Student: The surface this binder covers on RecO, a DNA repair protein from Corynebacterium, runs from a group of helices across several strands to nearby loops. The binder has 72 residues and two helices.

The target sequence is: MRSFRDQALVTRTYDFGEADRIVTLLTRNHGVVRAVAKGIRRTNSRFGARVQQFNLIDVNLYPGRNLATLTQADTIRHYGKLIDDYDHYTAGAIILEAAQKLTLHTPPGDPYTFDQATRALECIPVHPTIAIDAFILTTMRHNGWEPTLYNCANCEKPGPHHHFHPASGGAVCEDCRPPAATPAPGESLRILWWILAGHTELAAAANSVDIHTAHNLTLDYFHWHTEQRLRSLRTVEQ

The starting design is: SRSRRRRRFFIEAMIEEAEELLKDVKGFLEDIEEKMKKGGSSSSDYDKSMRKKAKKAIEELEKEIEELKRLL

Modelled complex:
Amino acid sequence: MRSFRDQALVTRTYDFGEADRIVTLLTRNHGVVRAVAKGIRRTNSRFGARVQQFNLIDVNLYPGRNLATLTQADTIRHYGKLIDDYDHYTAGAIILEAAQKLTLHTPPGDPYTFDQATRALECIPVHPTIAIDAFILTTMRHNGWEPTLYNCANCEKPGPHHHFHPASGGAVCEDCRPPAATPAPGESLRILWWILAGHTELAAAANSVDIHTAHNLTLDYFHWHTEQRLRSLRTVEQ
Amino acid sequence: SRSRRRRRFFIEAMIEEAEELLKDVKGFLEDIEEKMKKGGSSSSDYDKSMRKKAKKAIEELEKEIEELKRLL
């Protein structure tokens, strides 16, 4: 087995004995890698400051059957401020988890999703909710799951519409809406449309209730599609 | 940030990461124990140390997963 280099985002760290940690890395070109970082917890370790949650680092990894070994880490970007605010911390954790879910089935990794994750982490201080939604919507589009937001996903009737149904593909008109469709009142679908059109400043300036609704629709959409992919993988493996 | 859906997503994310790590650490422990059973390891002190660390990490991860599931 040969060592390899990559860029990585530190998603989580776990204590491993008194001086070590196991770190989970979302790598740009090698997917998700979990590795032992030896000696990282020693009081005077400069290594520990480099391998902190959310940091973007340049790594050298020695592969292992179940856990790799982190042999070198150099900081590219420091995002440590995210842990100081609950909303920022949870937004960062959600972005990295979503990136990991979208990356697991795209060998040898997904540089686009990785690059979007780093950009999203940088945007969290501006508006953490919009940062999450922009990451999810753009990466869902990249994966072939762009929601239909203006026309009805079932009959193509032009919008605006005020119901959303992930299984149908997005917005649904009154005639097509199934009972399980989620209400999408106000500007909530337009906010999603603005985000996908690259108008995040307009989305961020919208009414906070509509932003909250749009955020819930974004999370529902992500959850539905990732659960469907997981079910399909379980069926094939059986 | 005040969405029940956002809080649930966050908790589920923490559970899933902990479960994936638990799987990898259990595999790592099995590899160490298989190596030690084949006998005659010149690195047996190192292997014993890694086995101890892995067992403790497994216990802590199992507790963390249980606690997180109670929050759902």

How are edits judged?

Tutor: Every structure and outcome here is predicted, and none rests on a measurement. Each step is compared with the baseline, the best design so far.

Student: What happens with K53M, in the binder's second helix?

Tutor: The modelled interface deteriorates sharply, so the edit is dropped. Methionine lies against target F16 and G17 as lysine does, but has no charge to pair with target D20. Losing that salt bridge may contribute, though one substitution cannot establish the cause.

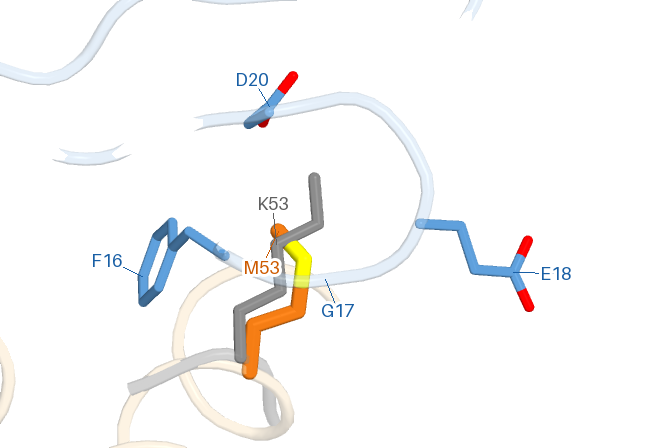
K53M is shown with the old side chain in gray, the new one in orange, and target F16, G17 and D20 in blue. In every panel, a dashed line is a polar contact in that particular model; some don't hold up in repeat predictions, and the text doesn't count them.

Student: And E17W, in the first helix?

Tutor: It outperforms the starting design in silico and becomes the baseline. Tryptophan gives up glutamate's salt bridge to target R34 and hydrogen bond to target Q100, but keeps the contact with target R12 and a hydrogen bond to target T24. It also reaches target Y14 and removes a negative charge near target E97, either of which may help.

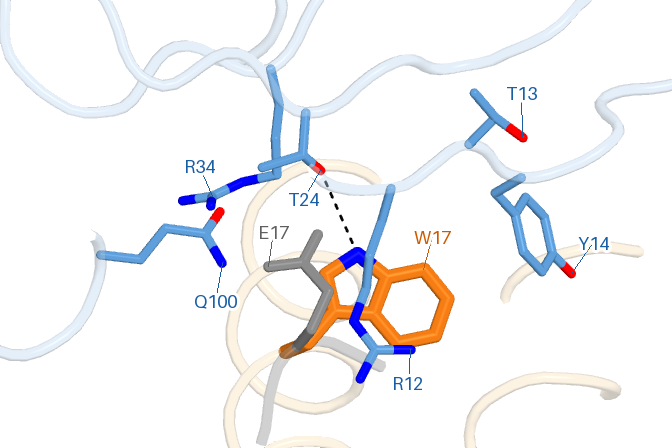
E17W is shown among target R12, Y14, T24, R34 and Q100.

Student: What about F10Y, earlier in that helix?

Tutor: This step underperforms badly in silico. Phenylalanine nestles against target T90, A93 and I94, whereas tyrosine keeps only the alanine contact. The added hydroxyl probably fits poorly in this snug, largely nonpolar spot.

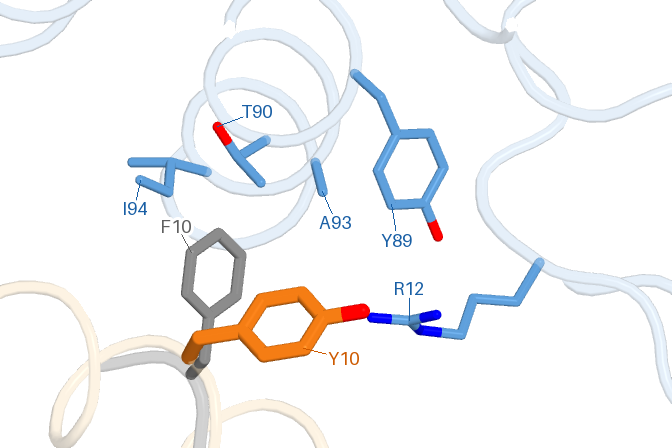
F10Y is shown beside target T90, A93 and I94.

Student: How does E20A, also in the first helix, fare?

Tutor: The modelled interface is about the same, and the baseline stays. Alanine loses the salt bridge to target R34 and only grazes that residue, which suggests the charge pair is dispensable.

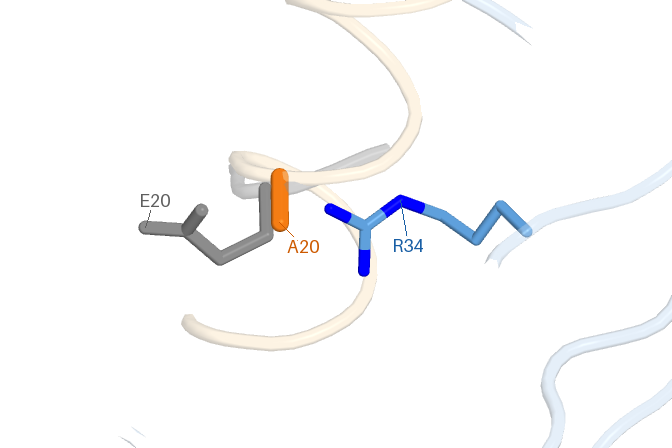
E20A is shown with target R34.

Student: And E20Q at the same position?

Tutor: It comes out level with the baseline. Neutral glutamine also gives up the salt bridge to target R34, and rests against target L104 instead. The glutamate is retained.

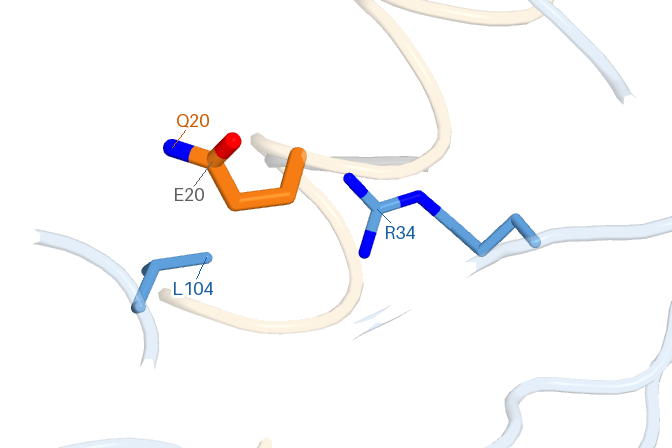
E20Q is shown with target R34 and L104.

Student: What does S1D do at the start of the chain?

Tutor: It makes little difference in silico and is set aside. Neither serine nor aspartate holds a lasting contact with the target from this loop, so the new charge has no evident partner.

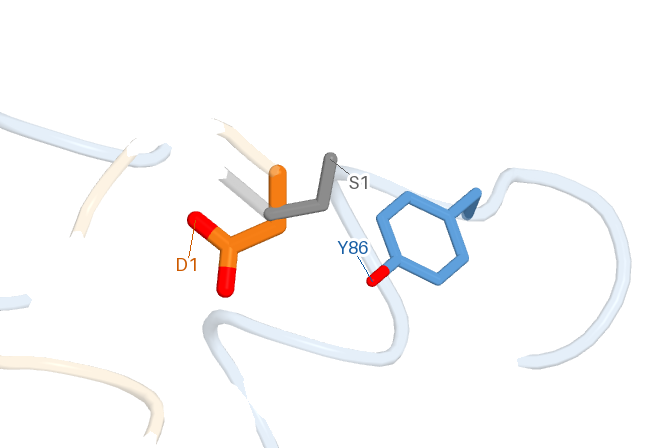
S1D is shown with target Y86.

Student: Back in the second helix, what about K53Y?

Tutor: The modelled interface holds steady, and lysine stays. Tyrosine keeps the contacts with target F16 and G17 and loses the salt bridge to target D20, just as methionine does. That loss alone therefore cannot explain K53M. An aromatic ring may compensate by suiting target F16 better, but the baseline has also changed between the two steps.

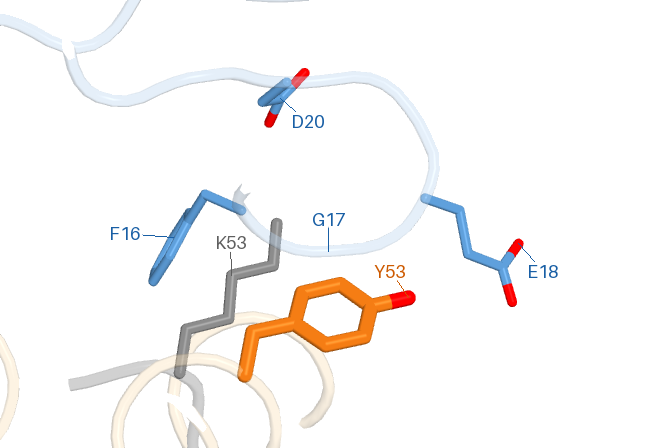
K53Y is shown beside target F16, G17 and D20.

Student: And K53R?

Tutor: It roughly matches the baseline in silico and is not adopted. Arginine preserves the positive charge, the salt bridge to target D20 and the contacts with target F16 and G17, so it appears to do lysine's job.

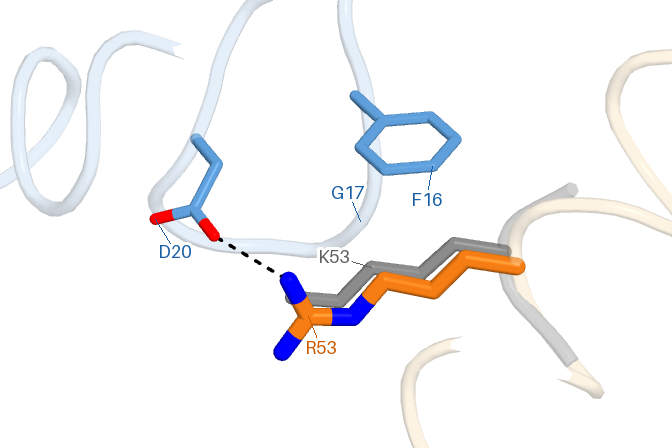
K53R is shown beside target F16, G17 and D20.

Student: What comes of F9I, in the first helix?

Tutor: The modelled interface deteriorates greatly. Phenylalanine spans target I94, E97, A98 and F222. Isoleucine keeps only the first of these and meets target L219 and H223 instead, while binder E12 loses its hydrogen bond to that histidine. A broad, flat ring seems to fill this site in a way that a smaller, branched side chain cannot.

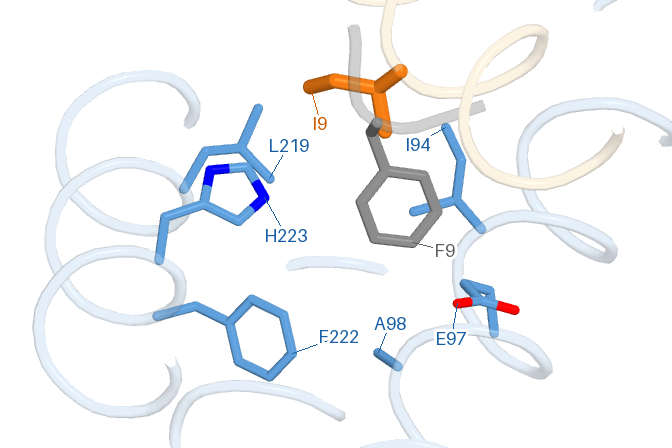
F9I is shown among target I94, E97, A98, L219, F222 and H223.

Student: Further along that helix, what about F28Q?

Tutor: The modelled interface improves, so the baseline now carries both E17W and F28Q. Phenylalanine leans on target F16 and L67. Glutamine lets go of the former, stays against the latter and adds a hydrogen bond to its backbone. Binder M50 meanwhile picks up target F16. Loops often leave backbone groups free to pair with an amide, which may explain the gain.

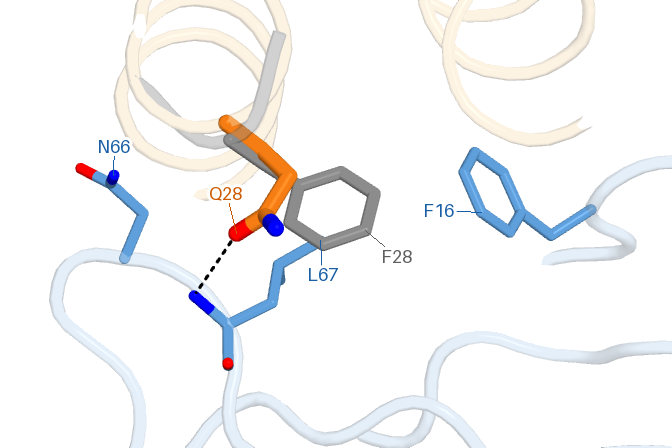
F28Q is shown with target F16, N66 and L67.

Student: How does R2M, in the opening loop, turn out?

Tutor: There is no appreciable change in silico, and it is left out. Arginine has no stable partner on the target, and methionine merely brushes target Y86.

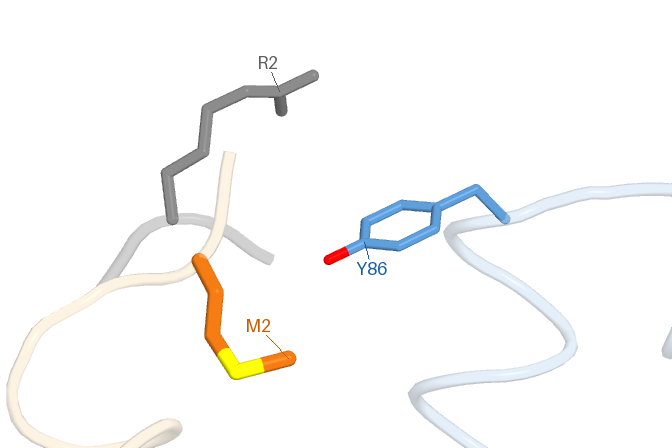
R2M is shown with target Y86.

Student: And M14E, in the first helix?

Tutor: The modelled interface is much as before, so methionine stays. Glutamate turns a glancing contact with target R12 into a salt bridge. The cost of drawing both charges away from water may cancel their attraction.

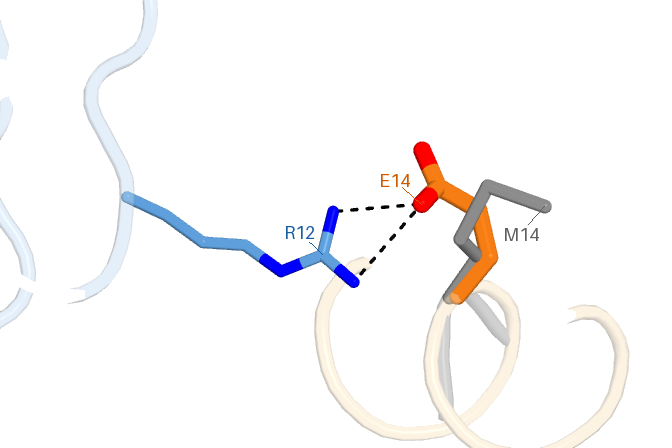
M14E is shown with target R12.

Student: What about E20L, in the same helix?

Tutor: It underperforms the baseline by a wide margin in silico. Glutamate pairs with target R34 and touches target L104, but the leucine variant cannot be placed reliably on the target, so its contacts offer no explanation. Alanine and glutamine are tolerated in the earlier baseline, which points to something about leucine beyond the missing charge.

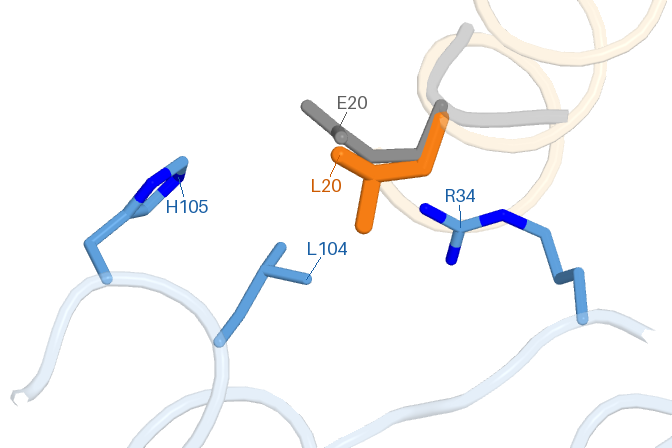
E20L is shown overlaid on the earlier design's pose, with target R34, L104 and H105.

Student: What happens with W17E, which restores the original residue?

Tutor: The result is about even in silico, and tryptophan stays. Glutamate regains the salt bridge to target R34 and loses target Y14, while both residues touch target R12 and hydrogen bond to target T24. Tryptophan's earlier advantage is thus not evident with F28Q present, and the contacts do not say why.

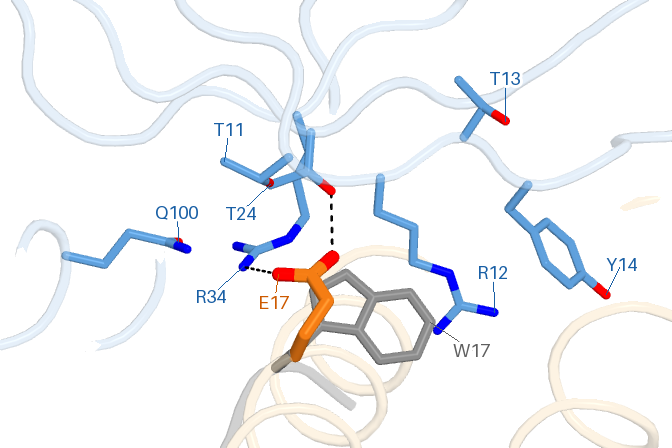
W17E is shown among target R12, Y14, T24 and R34.

Student: And R5K, near the start of the first helix?

Tutor: The modelled interface neither improves nor deteriorates noticeably, so arginine remains. Lysine loses touch with target L219 but keeps the contact with target N216 and the salt bridge to target D220. Either positive side chain seems adequate.

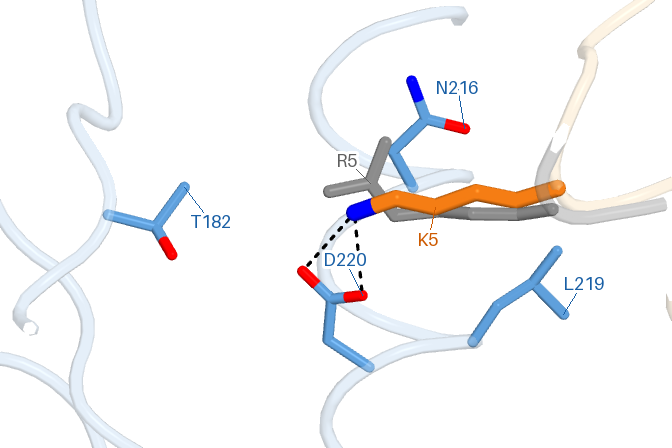
R5K is shown with target N216, L219 and D220.

Student: What does E16S do, midway along that helix?

Tutor: It performs on a par with the baseline and is not carried forward. Glutamate forms a salt bridge with target K101 and rests on target L104. The shorter serine hydrogen bonds to target E97 instead, perhaps a fair exchange.

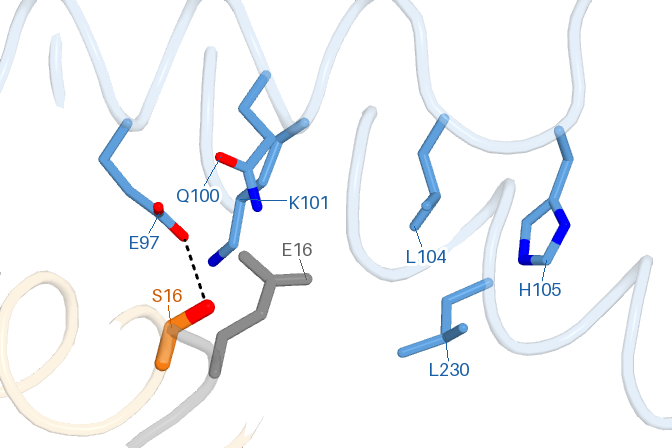
E16S is shown among target E97, K101 and L104.

Student: And V25I, also in the first helix?

Tutor: The modelled interface is essentially unchanged, and valine stays. Isoleucine's extra carbon turns a faint contact with target I22 into a fuller one, apparently too small a gain to matter.

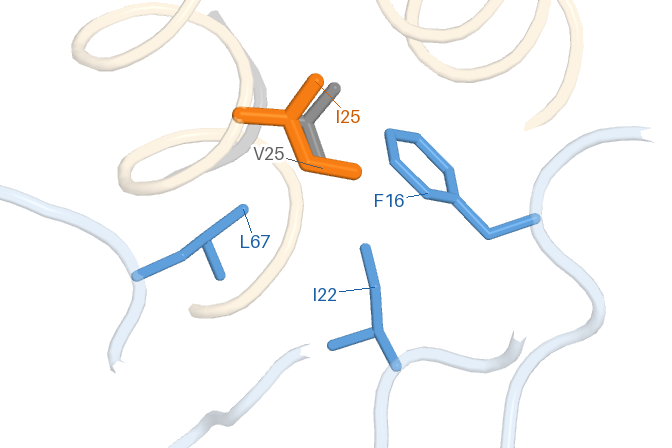
V25I is shown with target F16, I22 and L67.

Student: Which design is best overall?

Tutor: The one carrying E17W and F28Q, which outperforms the starting design in silico and has a confidently predicted interface.

Its sequence is: SRSRRRRRFFIEAMIEWAEELLKDVKGQLEDIEEKMKKGGSSSSDYDKSMRKKAKKAIEELEKEIEELKRLL

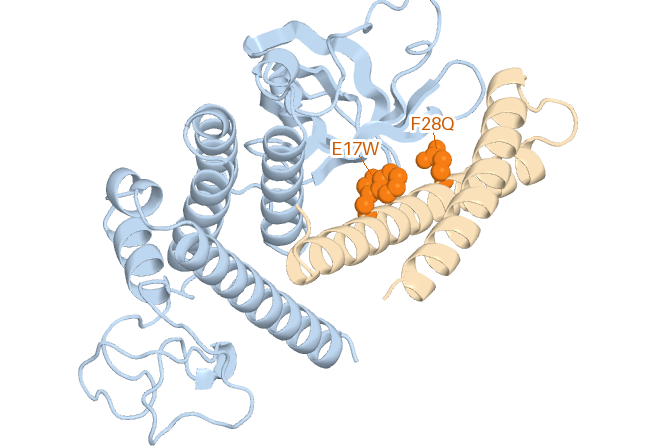
The final complex is shown with the target in pale blue, the binder in pale orange, and the E17W and F28Q side chains as orange spheres.

Student: So what does this target want from a binder?

Tutor: Against the target's helices, the predictions favor phenylalanine at binder positions 9 and 10, both touching target I94. Nearby, arginine or lysine serves at binder position 5, opposite target D220.

Over the strands, they favor a residue at binder position 17 that touches target R12 and hydrogen bonds to target T24. Tryptophan does so, though glutamate fares about as well once F28Q is present. At binder position 28, they favor glutamine, which bonds to the loop backbone at target L67. Binder position 53, against target F16, accepts lysine, arginine or tyrosine, and binder position 20 accepts glutamate, glutamine or alanine.

The edits to avoid in the binder are F9I, F10Y, E20L and K53M. Gaining or losing a salt bridge is a poor guide by itself here. The predictions favor keeping the two phenylalanine rings seated on the target's helices and offering its loop a hydrogen bonding partner.